The target was a bacteriocin immunity protein from Lactobacillaceae.

Target sequence: MFKTADKRKYLLDFLEKHPNLNHDEKKVISDTINSLNEPKVLPYREMTAMTNELQKLSLYGKLSDDGKILLKQLNRSNWFFGLYYNIRFFG

Starting nanobody binder, numbered sequentially along the chain: QVQLQESGGGLVQAGGSLRLSCAASGRTFRILSVGWFRQAPGKEREFVATVLLETGSTVYADFVKGRFTLSRDNAKNMVYLQMNSLKPEDTAVYYCGASKLYDLELSASDIDYWGQGTQVTVSS

Predicted complex (target, then binder):
Amino acid sequence: MFKTADKRKYLLDFLEKHPNLNHDEKKVISDTINSLNEPKVLPYREMTAMTNELQKLSLYGKLSDDGKILLKQLNRSNWFFGLYYNIRFFG
Amino acid sequence: QVQLQESGGGLVQAGGSLRLSCAASGRTFRILSVGWFRQAPGKEREFVATVLLETGSTVYADFVKGRFTLSRDNAKNMVYLQMNSLKPEDTAVYYCGASKLYDLELSASDIDYWGQGTQVTVSS
Repeated sequence: MFKTADKRKYLLDFLEKHPNLNHDEKKVISDTINSLNEPKVLPYREMTAMTNELQKLSLYGKLSDDGKILLKQLNRSNWFFGLYYNIRFFG
Repeated sequence: QVQLQESGGGLVQAGGSLRLSCAASGRTFRILSVGWFRQAPGKEREFVATVLLETGSTVYADFVKGRFTLSRDNAKNMVYLQMNSLKPEDTAVYYCGASKLYDLELSASDIDYWGQGTQVTVSS
């Protein structure tokens, strides 16, 4: 589980290391980085929302190989646990 | 709301140097990158250089590589474009643009806030 500053740094580092991410992926990730700067943000919810947007890109065939790497990493994180839990309860 | 103000333009002879500044004010914490673009009369805005504000990483268009240096000072909300070895073809209005996108490969459509521009004129 990452704190807000750790989550933000993780995403910035990911974007730097993966220049072949497509524009939609970069936008989703950048929007999340910006949301994590908001003073009243719940970091767990923002990471879950980003994961949902990346999953939508996957469903439309728009997820790059590097985007798949990010989703796999998110699946092993404590904040992804909340996404998994909510999806199962609400369908 | 972010406001950008360019300064440092002017008239210079070929081979000379200018330093452009871009001052940002307002809610700047949402800005992740800054790009410089230029526009000659009758042409579309052309990418010049990008800096990522968190790390200072930069990319330059091929036509300016080696002559221009882009840097930032996050404490002052300033970005600087040092332009050396200027050529007449560098004559244009130069715009700084701020983006919420963390990407070195900015296009004009990625810019969320534009400055008003500063004229650079390079004489033969």

All structures and effects on binding described here were computed predictions, not measurements.

## Step 1: E54D and D110E

The binder's E54, in CDR2, formed a salt bridge with target R8 and lay against L12, while D110, in CDR3, hydrogen-bonded to target H23. Following E54D and D110E, predicted affinity fell sharply relative to the starting design, which remained the reference, or best design so far. The variant had no reliable binding pose. Both mutations preserved charge, so side-chain length probably mattered at one or both positions.

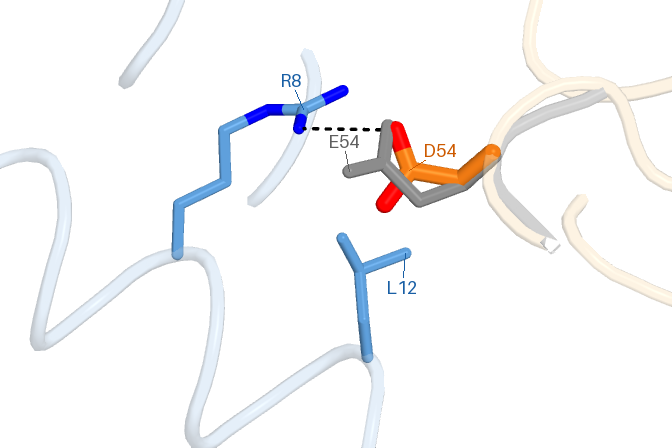
E54D beside target R8 and L12, with the old side chain in gray, the new one in orange and target residues in blue. These views use one predicted model apiece and draw its polar contacts as dashes; the text goes by what most predictions agree on, which may be fewer bonds.

## Step 2: E105N

E105, in CDR3, had no consistent contact with the target. The binder was modified through E105N, and its predicted affinity rose, making this the reference. The asparagine only grazed target P19, and binder K100 lost its backbone hydrogen bond to target N34, so the contacts did not explain the gain.

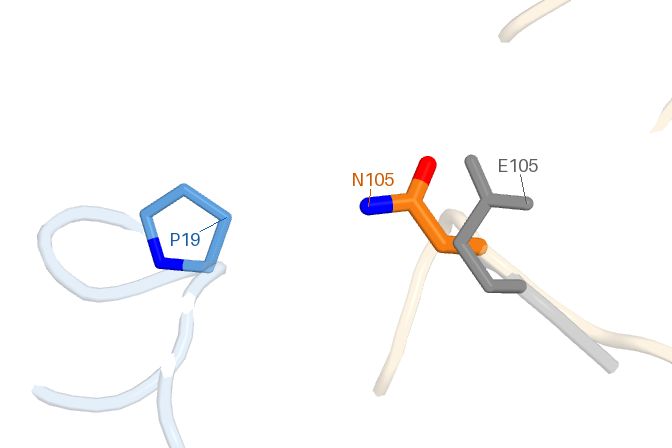
E105N near target P19.

## Step 3: E54R and D110F

E54R reversed the charge facing target R8, and D110F replaced the hydrogen-bond partner of target H23 with an aromatic ring. Together they disfavored modelled binding and were dropped.

R54 formed salt bridges with target D13 and E16, but gave up R8 and approached the similarly charged K9. F110 rested against H23, and contacts shifted elsewhere in all three binder loops. The new interactions apparently did not make up for the original polar pairings.

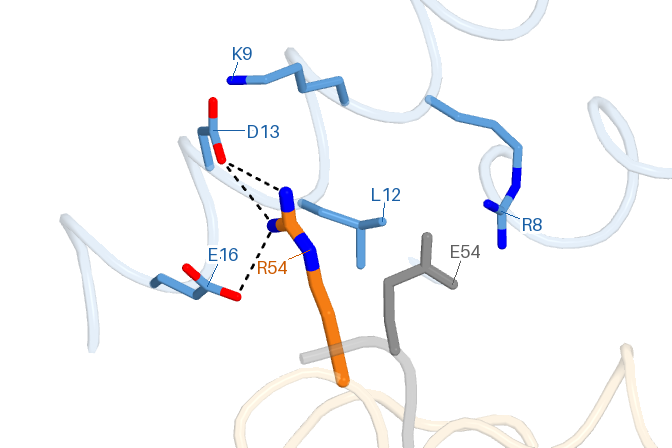
E54R among target R8, K9, L12, D13 and E16.

## Step 4: Y102D and D103T

In CDR3, Y102 nestled against target L12, L15 and E16, with a hydrogen bond to E16 and a backbone hydrogen bond to S30. Its neighbor D103 formed a salt bridge with target K26. One would expect the Y102D and D103T variant to bind far more weakly than the reference, which was retained. No dependable pose emerged. Losing the ring, losing the salt bridge or placing an acid near E16 could each have contributed.

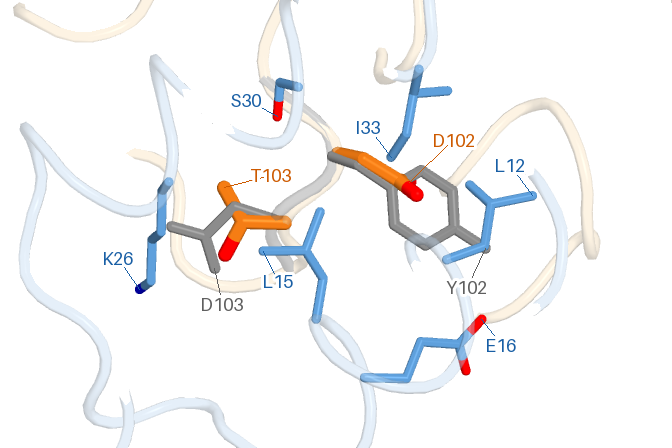
Y102D and D103T laid onto the reference pose, near target L12, L15, E16, K26 and S30.

## Step 5: T55N and S57R

In the reference, T55 and S57 of CDR2 only brushed target E16. In terms of predicted binding, T55N with S57R made the binder superior, and both were carried forward.

N55 hydrogen-bonded to E16 and R57 formed a salt bridge with it, while binder K100 regained its backbone bond to target N34. An amide donor and a positive charge both suit a carboxylate, although this step could not separate their contributions.

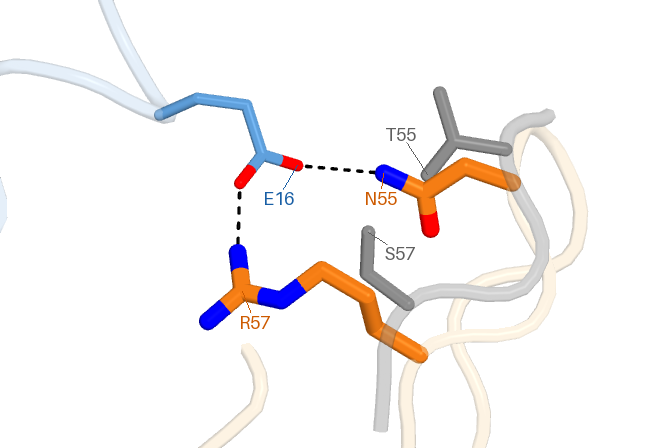
T55N and S57R beside target E16.

## Step 6: L32M

L32, in CDR1, sat against target S30, I33 and N34. Following L32M, computed affinity decreased steeply, and leucine stayed.

Methionine still reached S30 and I33, but not N34. Binder R30 and K100 lost their backbone bonds to N34, and R30 lost its salt bridge with target E38. Leucine's branched shape probably seated this region in a way that flexible methionine could not.

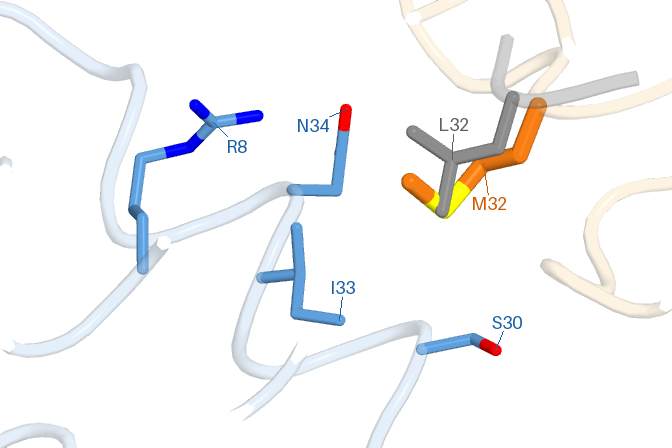
L32M near target S30, I33 and N34.

## Step 7: Y102L

The binder was next modified through Y102L alone, replacing the tyrosine that spanned target L12, L15 and E16. Predicted affinity fell drastically, and the reference stood. The model found no convincing pose. Hydrophobicity alone therefore seemed insufficient here: leucine lacks both the broad ring and the hydroxyl that can bond to E16.

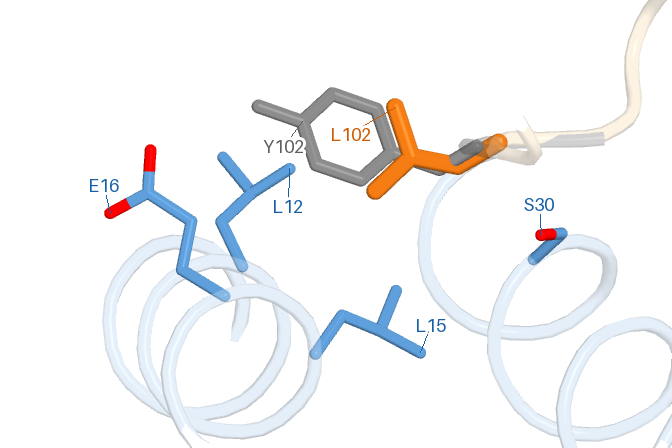
Y102L with target L12, L15, E16 and S30.

## Step 8: N55D

Binder N55 hydrogen-bonded to target E16. N55D, which turned its amide into an acid of similar size, strongly disfavored predicted binding and was discarded.

D55 made no lasting contact, and binder R57 and Y102 also lost their hold on E16. Repulsion between the carboxylates likely disrupted the whole cluster.

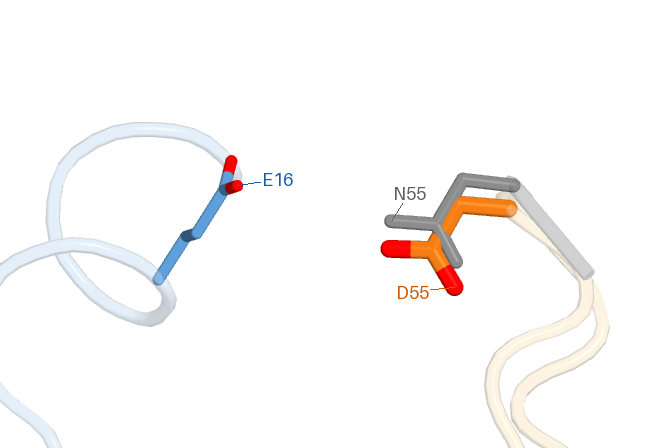
N55D beside target E16.

## Step 9: I31N and L52H

I31, in CDR1, lightly touched target N34, and L52, in CDR2, just reached target E16. The I31N and L52H variant would be expected to bind much more weakly, so neither mutation was kept. Its pose was unreliable. Such marginal contacts did not account for the loss, though either hydrophobic residue may have supported its loop's shape.

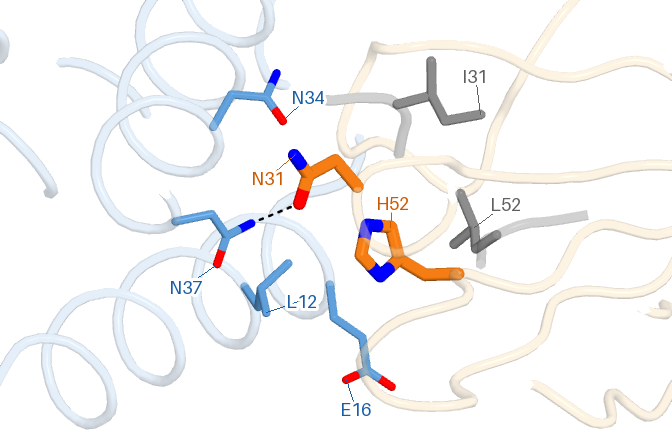
I31N and L52H near target L12, E16, N34 and N37.

## Step 10: R57K

Binder R57 formed a salt bridge with target E16. R57K left the binder on par with the reference in predicted binding, and arginine was retained. Lysine kept the charge but made no stable contact, suggesting that the bridge contributed little.

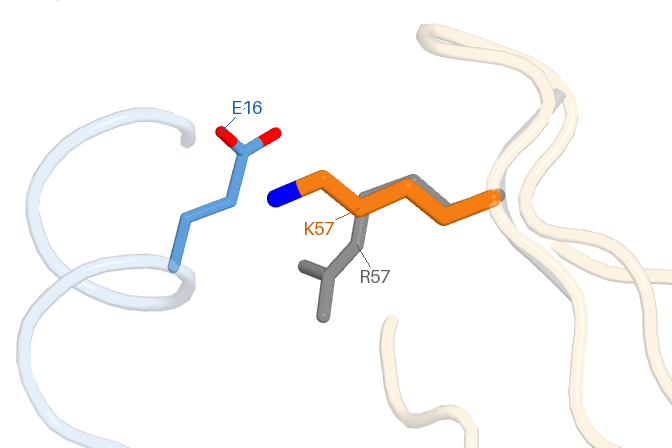
R57K near target E16.

## Step 11: D110H

Binder D110 hydrogen-bonded to target H23. Following D110H alone, modelled affinity dropped greatly, and aspartate stayed.

H110 leaned on H23 without that bond, the pose shifted, and binder K100 lost its backbone bond to target N34. Consistent with the earlier variants carrying glutamate or phenylalanine here, the site seemed to prefer a short hydrogen-bond acceptor.

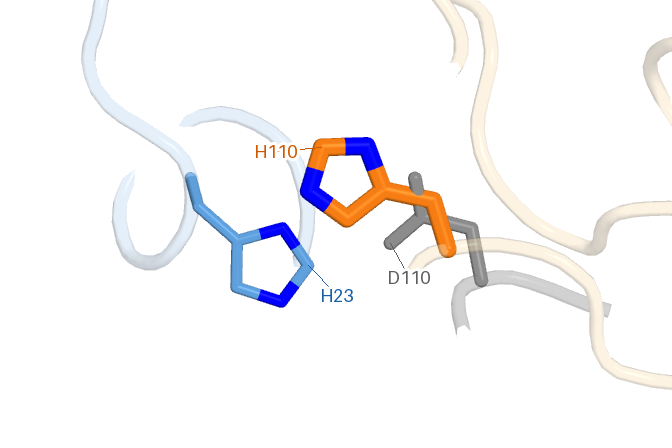
D110H beside target H23.

## Step 12: R57V

The binder was modified through R57V, removing the positive charge paired with target E16. Predicted affinity held about steady, and the reference was unchanged. Valine had no persistent target contact. With lysine also tolerated, the salt bridge looked dispensable, pointing to T55N as the likelier source of the gain in step 5.

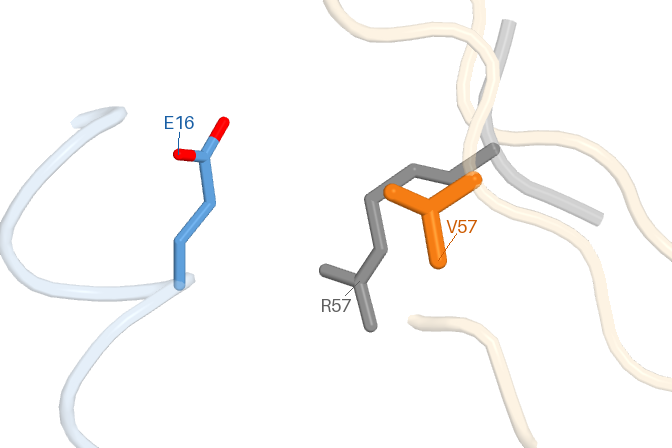
R57V near target E16.

## Step 13: R30N and A108L

R30, in CDR1, had a backbone hydrogen bond to target N34 and a salt bridge with E38, whereas A108, in CDR3, made no regular contact. R30N with A108L favored predicted binding, and the pair entered the reference.

N30 kept the backbone bond, settled against N34 and hydrogen-bonded to E38. The compact amide may have fitted better there. L108 had no consistent contact either, but an indirect contribution could not be excluded.

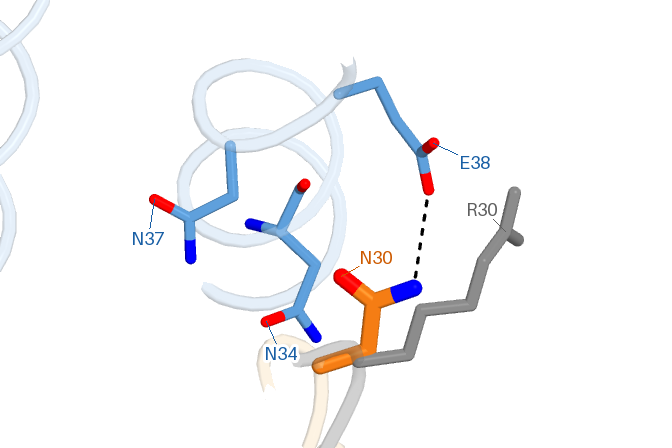
R30N with target N34, N37 and E38.

## Step 14: N30F and D110I

N30F and D110I put hydrophobic side chains where binder N30 had bonded to target N34 and E38, and D110 to target H23. One would expect this variant to bind far less tightly, and it was set aside. No credible pose was found. Neither new side chain could hydrogen-bond, a plausible cause, but their separate costs were unknown.

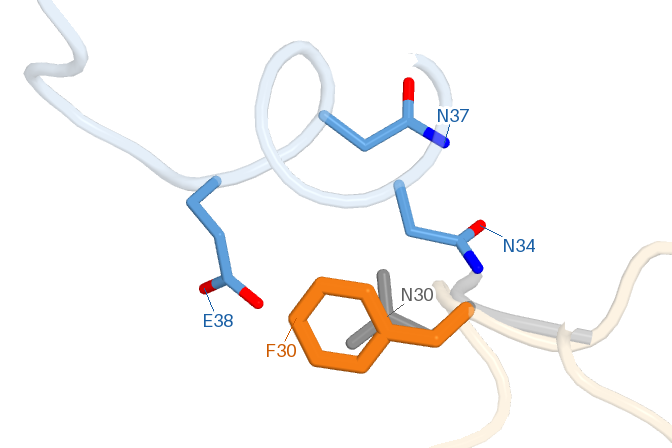
N30F laid onto the reference pose, near target N34, N37 and E38.

## Step 15: L101S

L101, in CDR3, lay against target K26 and K27. In predicted binding, L101S made the binder greatly inferior to the reference, which kept its leucine.

Serine only skimmed target K27 and S30, and binder R57 no longer rested against target E16. Lysines have long hydrocarbon stems, which leucine probably covered far better than a small polar residue could.

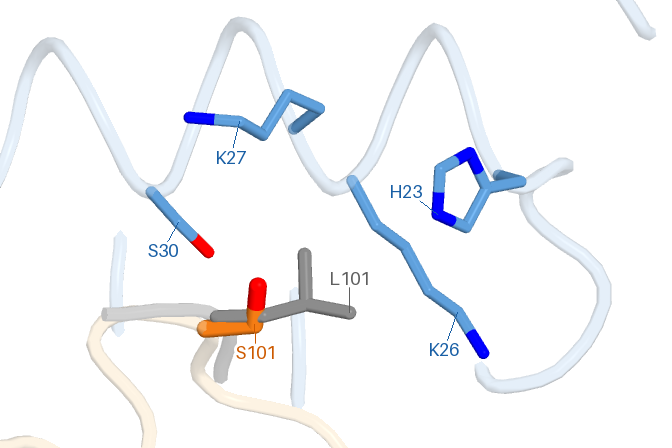
L101S near target H23, K26, K27 and S30.

## Step 16: F29D

F29, in CDR1, rested on target N37 and E38 and had a backbone hydrogen bond to N37. Following F29D, predicted affinity was roughly maintained, and the reference stayed in place.

D29 preserved the backbone bond, though it lost the ring's packing and brought a negative charge near E38. The main chain appeared to matter more than the side chain here.

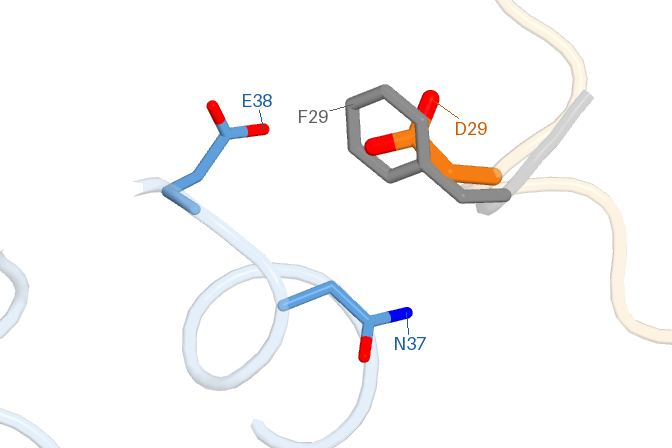
F29D beside target N37 and E38.

## The resulting design

The best design came from step 13 and carried R30N, T55N, S57R, E105N and A108L. Its interface was modelled with confidence, and it was predicted to bind far better than the starting nanobody.

Final sequence: QVQLQESGGGLVQAGGSLRLSCAASGRTFNILSVGWFRQAPGKEREFVATVLLENGRTVYADFVKGRFTLSRDNAKNMVYLQMNSLKPEDTAVYYCGASKLYDLNLSLSDIDYWGQGTQVTVSS

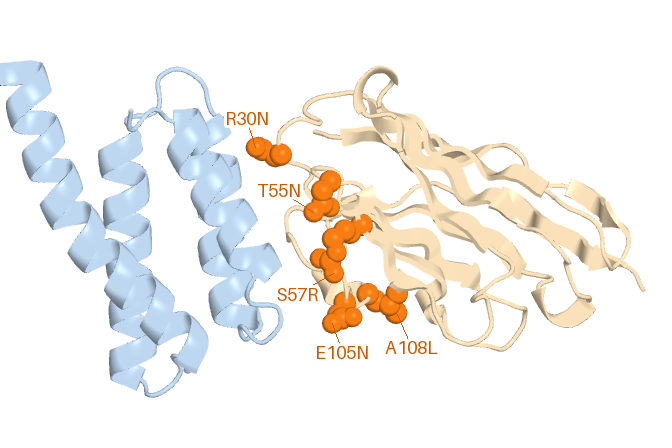
The final complex, with the target in pale blue, the binder in pale orange and the mutated side chains as orange spheres.

The predictions favored well-fitted packing against the target's helices: binder Y102 across L12, L15 and E16, L101 along K26 and K27, and branched L32 against S30, I33 and N34. Around these, they favored short polar side chains, with binder N55 donating a hydrogen bond to target E16 and D110 pairing with target H23. Evidence from paired mutations, and thus less certain, supported binder N30 beside target N34 and E38, E54 opposite R8, and D103 opposite K26.

Binder positions 29 and 57 tolerated the replacements tried, and the contacts left the benefit of N105 unexplained. The predictions argued against an acid at position 55, a bulkier residue at 110, a small polar residue at 101, and even seemingly mild hydrophobic swaps at 32 and 102.